# A minibinder for a GntR family regulator

A tryptophan in a loop is the landmark of this site, which also takes in two helices and the residues that follow them. The target is a GntR family transcriptional regulator from a Saprospiraceae bacterium, and the binder is a helical miniprotein of 64 residues.

Target sequence: MEFKKSLSIFEQIGMSVQENIINESWKEGDRIPSVREFATNVQVNPNTVMRSYTLLQDMGILENRRGIGFFVANGARSRSIQSRKDQFAEEFLPELFKAIDQLGIGWDELKAYYFHWKNKNNHETQQ

Starting binder: MSEKEKEDEKELKELAKEVDELAKKKGLPGSLFYKNALKAGRKFGSPKTAIFFLKLYIQLRRQQ

The two are predicted to dock like this:
Amino acid sequence: MEFKKSLSIFEQIGMSVQENIINESWKEGDRIPSVREFATNVQVNPNTVMRSYTLLQDMGILENRRGIGFFVANGARSRSIQSRKDQFAEEFLPELFKAIDQLGIGWDELKAYYFHWKNKNNHETQQ
Amino acid sequence: MSEKEKEDEKELKELAKEVDELAKKKGLPGSLFYKNALKAGRKFGSPKTAIFFLKLYIQLRRQQ
């Protein structure tokens, strides 16, 4: 079953960079590793990294400053969040909605599942 | 050392172990990727860059 289909290396790099910006590990205005440095660290063809960087630049997430390097663009975090929300709605929500329809799960029941999961993850840190 | 720095260092060590296991299966020295990640972390002012590279390396190798 390949419904969630393996993402290409190019796509995985782009998503990972966006996640790093969303969680503020790389902040807006930061200089980020060069294409070559990135490729060396993850053992990927530099052309594949450059493809990802170029797409992110076109999306307004990265900024290339010629002769200097790539930087996290102003507004990159909000654009990355919106892009990931759009992907989530397009690629995950349809399967979720199909499943809850088939099982007869209402919104109150789904909310209970969410808070049960949330409480399990929080109990280790509760006082 | 701050509490966040201690958490990052612990996470980095755990990731290094996983990288070693994956590299061993492919006949590669895991320590090379750890050292490269640390160098990048120092250059870009954050262990989070090192953590990012090790996590992505692992992700790409698990999906083969």
């Amino acid at each position: 079953m390949e419904f969630k289909k393996s993402l290409s290396i190019f796509e995985q790099i782009g998503m990972s960079v966006q996640e790093n910006i969303i969680n503020e590990s790389w902040k807006e205005g930061d200089r980020i590793p060069s294409v070559r440095e990135f490729a060396t660290n993850v053992q990927v063809n530099p052309n594949t990294v450059m493809r990802s960087y170029t797409l992110l630049q076109d999306m307004g997430i990265l900024e290339n400053r010629r002769g200097i390097g790539f930087f996290v663009a102003n507004g990159a975090r909000s654009r990355s969040i919106q892009s990931r929300k759009d992907q989530f709605a397009e690629e995950f929500l349809p399967e979720l909605f199909k499943a809850i329809d088939q099982l007869g799960i209402g919104w109150d029941e789904l909310k209970a599942y969410y808070f049960h999961w949330k409480n399990k993850n929080n109990h280790e840190t509760q006082q | 050392m701050s509490e966040k720095e201690k958490e990052d260092e612990k996470e980095l060590k755990e990731l290094a172990k996983e990288v070693d296991e994956l590299a061993k299966k492919k006949g590669l020295p895991g320590s090379l990727f750890y050292k490269n990640a640390l160098k990048a972390g120092r250059k870009f002012g954050s262990p989070k860059t090192a953590i990012f590279f090790l996590k992505l390396y692992i992700q790409l190798r698990r999906q083969q």

Every structure and every effect on binding here is computed, and none is measured. Each step mutates the current lead, initially the starting binder, and is compared with it. Mutations are always in the binder, and the residues they contact are always the target's.

## The loop around target Trp26

Step 1. Binder Thr49 hydrogen-bonds to Trp26. What happens on changing threonine 49 to tyrosine?

Prediction: Affinity decreases. The ring lies against Trp26 and Pro33, but the hydrogen bond disappears, and binder Phe44 loses touch with Arg31. A small polar group probably fits here better than a bulky one.

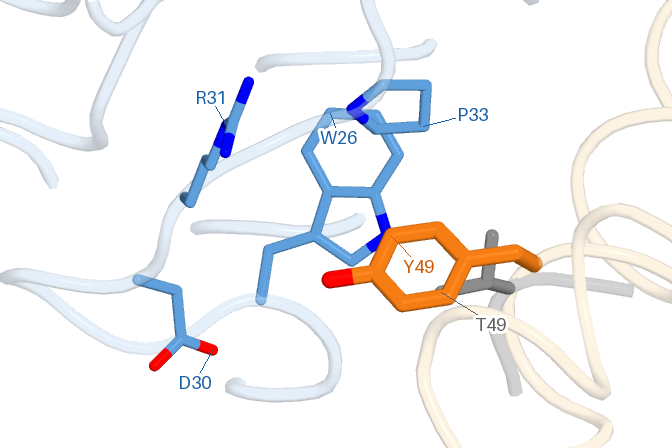
Threonine 49 to tyrosine near Trp26 and Pro33, with the old side chain gray, the new one orange and target residues blue. Throughout, dashed lines are the polar contacts of just the one model drawn; some don't hold up in repeat predictions, and the text doesn't count them.

Step 2. Binder Phe44 rests on Arg31, Ile32, Pro33 and Glu37. What does phenylalanine 44 to tyrosine do?

Prediction: There is a predicted gain, and this design becomes the current lead. Tyrosine keeps those contacts and adds hydrogen bonds to Glu37 and the Ser34 backbone. Its hydroxyl likely finds polar partners without disturbing the ring's fit.

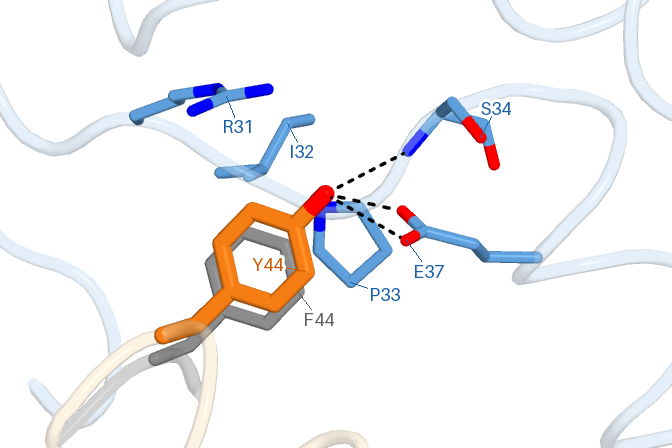
Phenylalanine 44 to tyrosine, with target Arg31, Ile32, Pro33, Ser34 and Glu37.

Step 3. Binder Tyr44 now holds that loop, while Phe52 nestles among Ser16, Val17, Asn20, Trp26 and Phe38. How does tyrosine 44 to glutamate fare with phenylalanine 52 to tryptophan?

Prediction: Affinity falls sharply. Trp52 keeps the old neighbours and hydrogen-bonds to Ser16, but Glu44 gives up the loop contacts and brings a negative charge near Glu37. The binder's Thr49 bond to Trp26 also goes. Lost packing and repulsion are plausible causes, though the mutations cannot be judged separately.

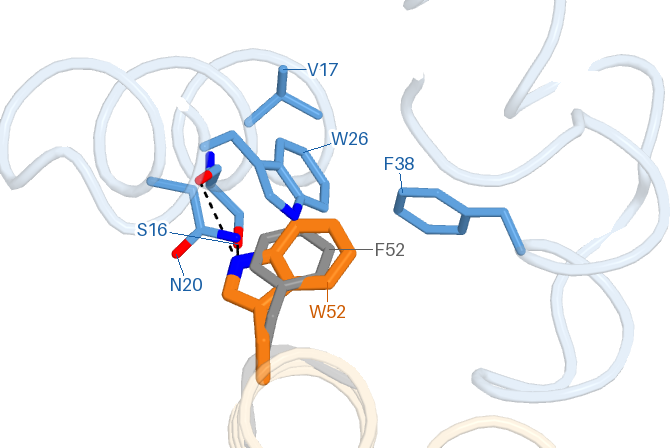
Phenylalanine 52 to tryptophan, with target Ser16, Val17, Asn20, Trp26 and Phe38.

## The target stretch from Phe38 to Gln43

Step 4. Binder Phe33 leans on Gln43, and Phe53 on Pro33, Phe38 and Asn41. What follows from phenylalanine 33 to lysine plus phenylalanine 53 to tyrosine?

Prediction: The pair brings a predicted loss. Lys33 finds no lasting partner, Tyr53 trades Phe38 for Val42, and binder Ala37 loses its backbone hydrogen bond to Asn41. Either added polar group could be unsettling this patch.

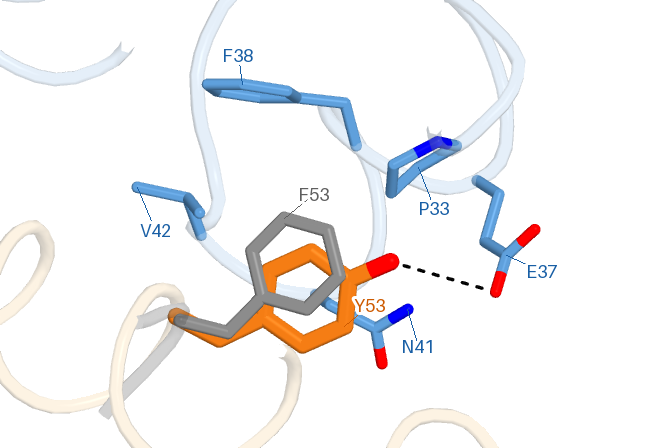
Phenylalanine 53 to tyrosine, with target Pro33, Phe38, Asn41 and Val42.

Step 5. Binder Phe33 touches Gln43, whereas Arg42 has no steady contact. What about phenylalanine 33 to isoleucine with arginine 42 to lysine?

Prediction: Affinity increases, and both mutations join Tyr44 in the current lead. Ile33 still meets Gln43, and Lys42 stays clear of the target. The contacts do not explain the gain or show which mutation supplies it.

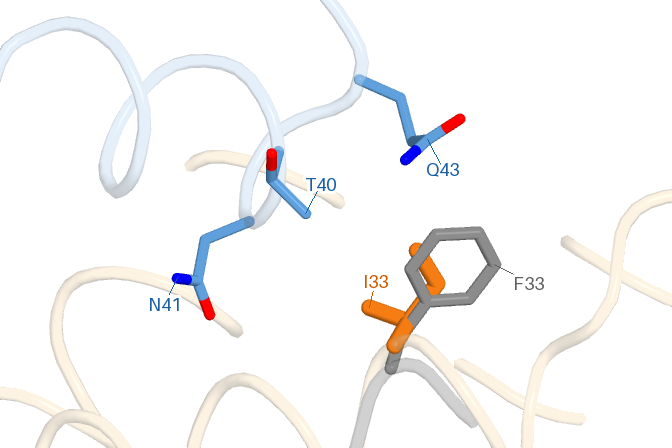
Phenylalanine 33 to isoleucine, with target Thr40, Asn41 and Gln43.

Step 6. Binder Phe52 fills the pocket beside Trp26, and Phe53 covers Pro33, Phe38, Asn41 and Val42. What is the effect of phenylalanine 52 to asparagine and phenylalanine 53 to tryptophan?

Prediction: A large loss is predicted. Trp53 retains the same partners, but Asn52 reaches only Asn20, to which it hydrogen-bonds. That bond probably cannot repay the loss of a ring from a largely hydrophobic pocket, although the bulk of Trp53 may also matter.

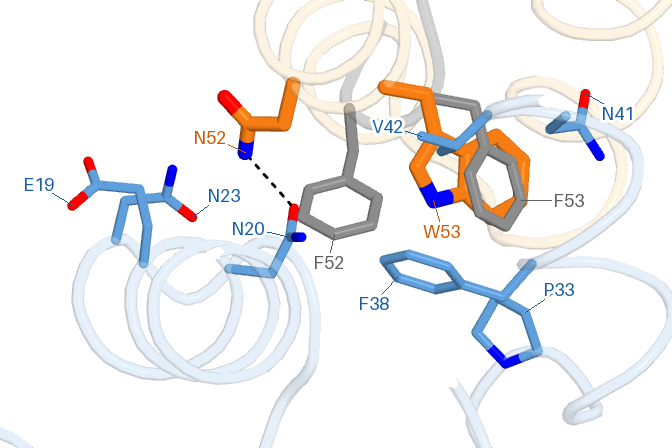
Phenylalanine 52 to asparagine and phenylalanine 53 to tryptophan, with target Asn20, Pro33, Phe38, Asn41 and Val42.

Step 7. Binder Tyr57 lies over Val42 and Gln43, and Arg61 hydrogen-bonds to their backbone. How do tyrosine 57 to glutamate and arginine 61 to leucine affect binding?

Prediction: Affinity goes down. Glu57 keeps only Val42, and Leu61, whose side chain cannot donate hydrogen bonds, makes no stable contact. Binder Leu60 also leaves Ile9 and Gln12, suggesting that this end of the helix loosens.

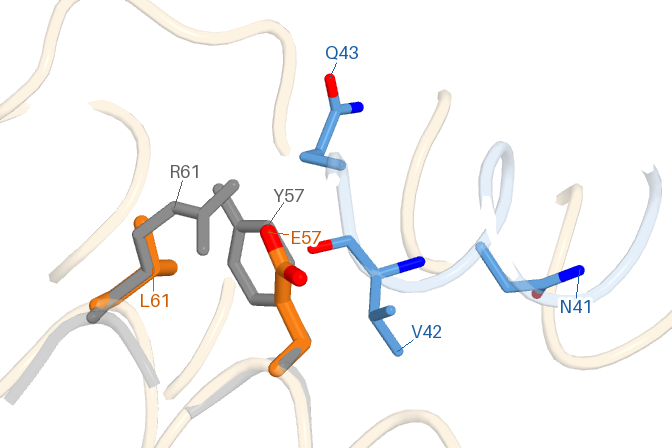
Tyrosine 57 to glutamate and arginine 61 to leucine, with target Asn41, Val42 and Gln43.

Step 8. Binder Ala40 only grazes Asn41. What comes of alanine 40 to valine?

Prediction: Affinity is essentially unchanged, and the current lead stays. Valine reaches Pro33, so there seems to be room for it, but an added contact need not add binding strength.

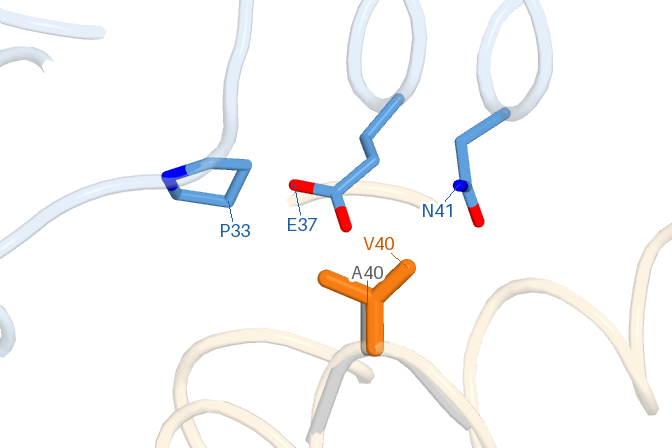
Alanine 40 to valine, with target Pro33, Glu37 and Asn41.

Step 9. Binder Tyr44 spans Arg31 to Pro33 and bonds to Glu37, while Tyr57 covers Val42 and Gln43. What if the mutations are tyrosine 44 to glutamate and tyrosine 57 to isoleucine?

Prediction: The result is a large predicted loss. Ile57 keeps both partners, but Glu44 merely brushes Arg31, and binder Arg61 loses its bond to Val42. As in step 3, removing the ring at 44 is a likely contributor.

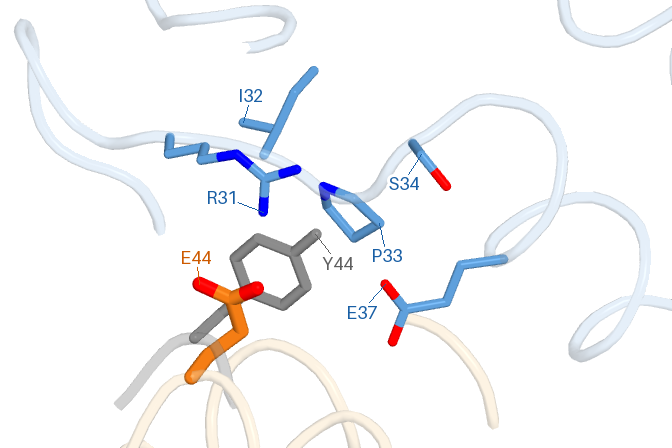
Tyrosine 44 to glutamate, with target Arg31, Ile32, Pro33 and Glu37.

Step 10. Binder Ala37 makes a backbone hydrogen bond to Asn41, which Phe53 touches along with Pro33, Phe38 and Val42. How does alanine 37 to aspartate perform with phenylalanine 53 to tyrosine?

Prediction: Affinity drops steeply. Tyr53 preserves the ring's contacts, while Asp37 no longer engages the target. A charged group may fit poorly at such a close approach, but the tyrosine could share the blame.

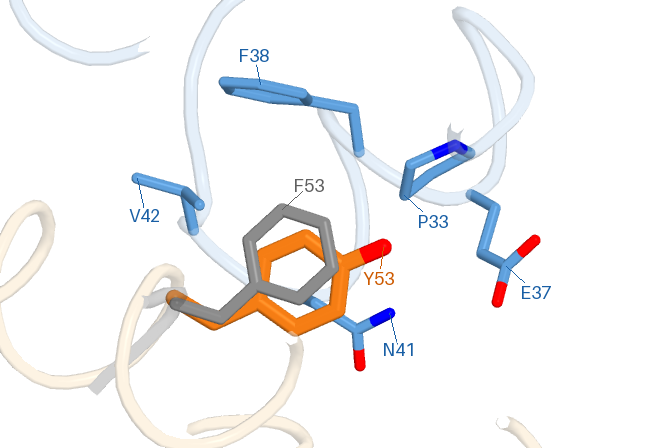
Phenylalanine 53 to tyrosine, with target Pro33, Phe38, Asn41 and Val42.

Step 11. Binder Lys35 has no regular partner, and Asn36 skims Thr40 and Asn41. What do lysine 35 to phenylalanine and asparagine 36 to arginine do?

Prediction: Affinity holds about level, and neither mutation is kept. Arg36 settles against Thr40, while Phe35 remains off the interface. Both positions appear peripheral.

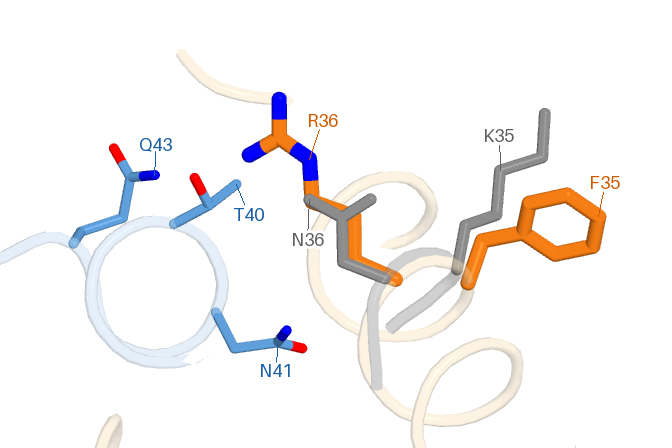
Lysine 35 to phenylalanine and asparagine 36 to arginine, with target Thr40, Asn41 and Gln43.

## Target Trp26 and its neighbours

Step 12. Binder Tyr44 sits on Arg31, Ile32, Pro33 and Glu37, and Lys48 rests against Ser25. What results from tyrosine 44 to tryptophan with lysine 48 to arginine?

Prediction: Affinity decreases. Both new residues keep the old contacts, including the hydrogen bond to Glu37, so the contacts offer no clear explanation. Having the same partners does not guarantee an equally good fit.

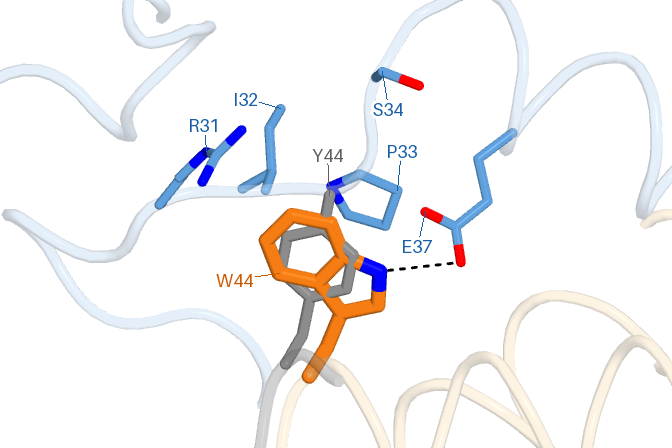
Tyrosine 44 to tryptophan, with target Arg31, Ile32, Pro33 and Glu37.

Step 13. Binder Thr49 still hydrogen-bonds to Trp26. How does threonine 49 to lysine compare?

Prediction: It gives a large predicted loss. Lysine touches Pro33 and forms a salt bridge with Glu37, but abandons Trp26. Binder Lys48 also parts from Ser25, and Phe52 from Val17. Together with step 1, this suggests that threonine's compact size and hydrogen bond outweigh what longer side chains can reach.

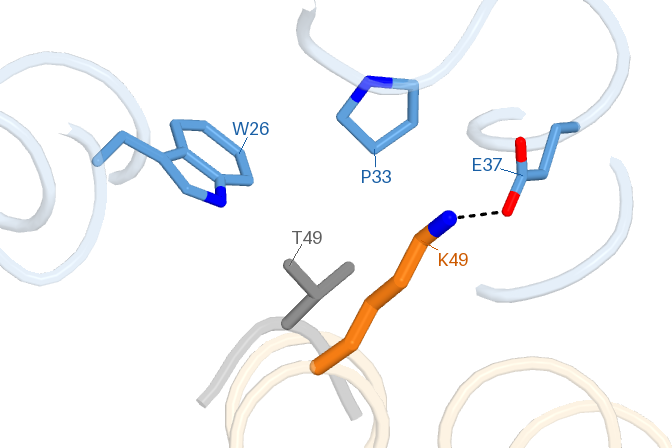
Threonine 49 to lysine, with target Trp26, Pro33 and Glu37.

Step 14. Binder Phe52 occupies the pocket lined by Val17, Trp26 and Phe38, and Gln59 hydrogen-bonds to Gln12. What happens with phenylalanine 52 to leucine and glutamine 59 to tyrosine?

Prediction: A loss is predicted. Leu52 keeps most of the pocket but misses Val17, and Tyr59 lies against Gln12 without the hydrogen bond. Shallower filling, the missing bond or both may be responsible.

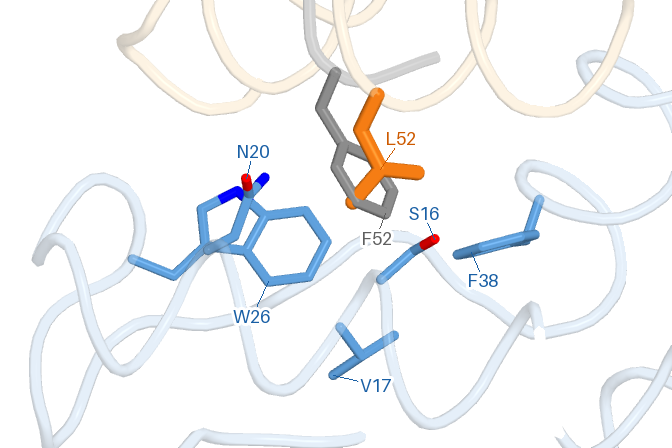
Phenylalanine 52 to leucine, with target Ser16, Val17, Asn20, Trp26 and Phe38.

## The rim at target Gln12, Asn41 and Gln43

Step 15. Binder Ala40 sits just within reach of Asn41, and Gln63 hydrogen-bonds to Gln12. What is the outcome of alanine 40 to proline with glutamine 63 to histidine?

Prediction: Affinity decreases greatly. Neither new residue holds a contact, and binder Lys43 loses its salt bridge to Glu37. Since valine is tolerated at 40, proline's tendency to distort helices is a better suspect than its size, alongside the lost bond to Gln12.

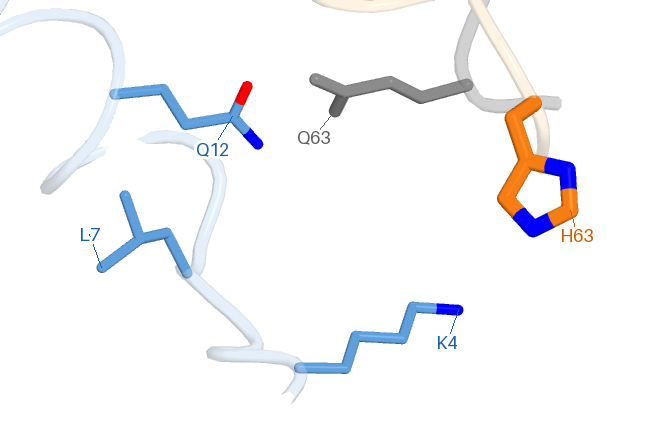
Glutamine 63 to histidine, with target Lys4, Leu7 and Gln12.

Step 16. Binder Ile33 meets Gln43, and Lys48 meets Ser25. What follows from isoleucine 33 to asparagine and lysine 48 to serine?

Prediction: The predicted loss is large. Asn33 lets go of Gln43, and the short Ser48 scarcely reaches Ser25. Both edges of the interface lose packing, so either could account for the result.

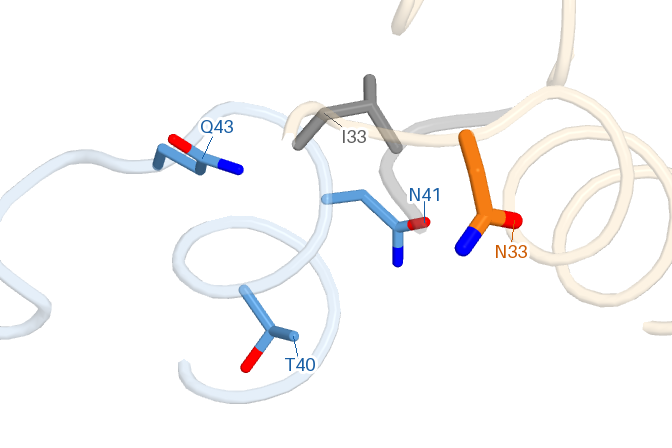
Isoleucine 33 to asparagine, with target Thr40, Asn41 and Gln43.

Step 17. Binder Ala37 contacts Asn41 through a backbone hydrogen bond. What does alanine 37 to methionine do?

Prediction: Affinity falls a long way. Methionine keeps the bond and adds packing against Asn41, while binder Leu60 slips off Val42. These contacts do not readily explain so large a loss, though extra bulk may shift how the binder sits.

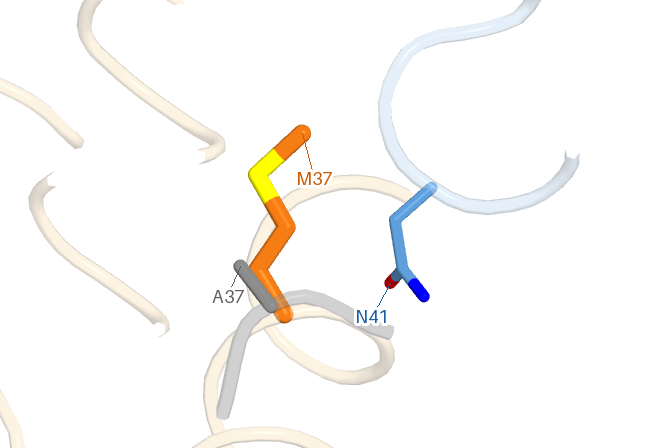
Alanine 37 to methionine, with target Asn41.

Step 18. From the same Ala37, with its bond to Asn41, what about alanine 37 to tyrosine?

Prediction: This brings a large predicted loss. Tyr37 has no steady contact, binder Ile33 leaves Gln43, and Tyr44 leaves Arg31 and Ile32. The ring seems to displace the helix that carries all three.

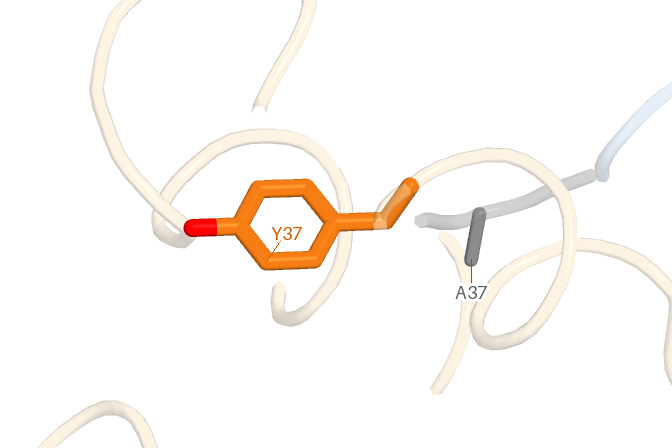
Alanine 37 to tyrosine, with the old binder laid onto the new pose and no target residue near enough to draw.

Step 19. Binder Ala37 bonds to Asn41, and Tyr57 rests on Val42 and Gln43. How does alanine 37 to glycine fare with tyrosine 57 to methionine?

Prediction: Affinity declines markedly. Met57 keeps both partners, but Gly37 loses the hydrogen bond and hardly meets Asn41. Glycine's flexibility may weaken the helix, which would make alanine's advantage a matter of both small size and helix stability. A cost from Met57 cannot be excluded.

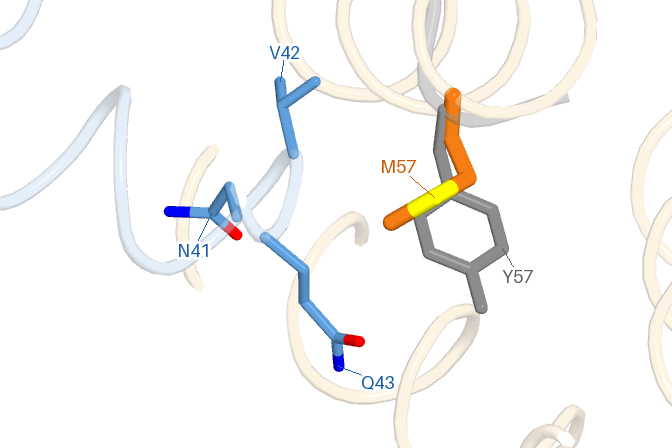
Tyrosine 57 to methionine, with target Asn41, Val42 and Gln43.

## What this target wants from a binder

The best design is the current lead from step 5. It carries phenylalanine 44 to tyrosine, phenylalanine 33 to isoleucine and arginine 42 to lysine, with a large predicted gain over the start and a confidently modelled interface.

Final binder: MSEKEKEDEKELKELAKEVDELAKKKGLPGSLIYKNALKAGKKYGSPKTAIFFLKLYIQLRRQQ

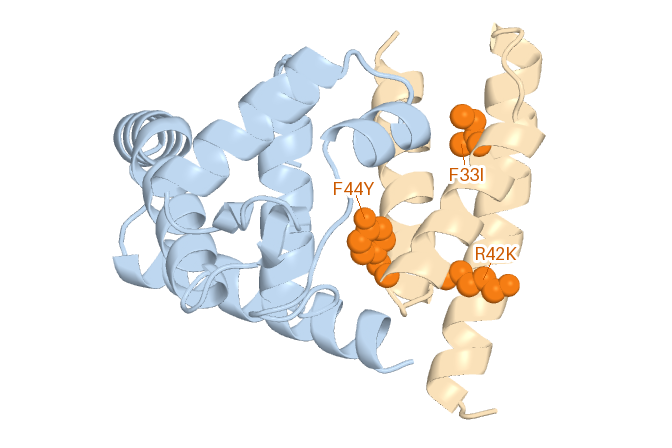
The final complex, with the target pale blue, the binder pale orange and the side chains that differ from the start as orange spheres.

The predictions favor a hydrophobic centre, with binder Phe52 in the pocket of target Val17, Trp26 and Phe38, and binder Phe53 over Pro33, Phe38 and Val42. Binder Leu56 and Leu60, never varied, extend that surface toward target Ile9.

The clearest preferences come from single mutations. Binder position 44 favors tyrosine, with a ring for the Arg31 to Pro33 loop and a hydroxyl for Glu37. Position 49 favors a compact threonine bonded to Trp26, and position 37 favors alanine close to Asn41.

Paired mutations give weaker support to the rim. There the predictions favor a nonpolar residue at binder position 33, Lys48 against Ser25, Tyr57 and Arg61 at Val42 and Gln43, and Gln59 and Gln63 bonded to Gln12.

They argue against bulk at binder positions 37 and 49 and, less directly, against glutamate at 44, a small polar residue at 52, and glycine at 37 or proline at 40. A new contact is seldom a predicted gain when it costs an existing hydrogen bond or close fit.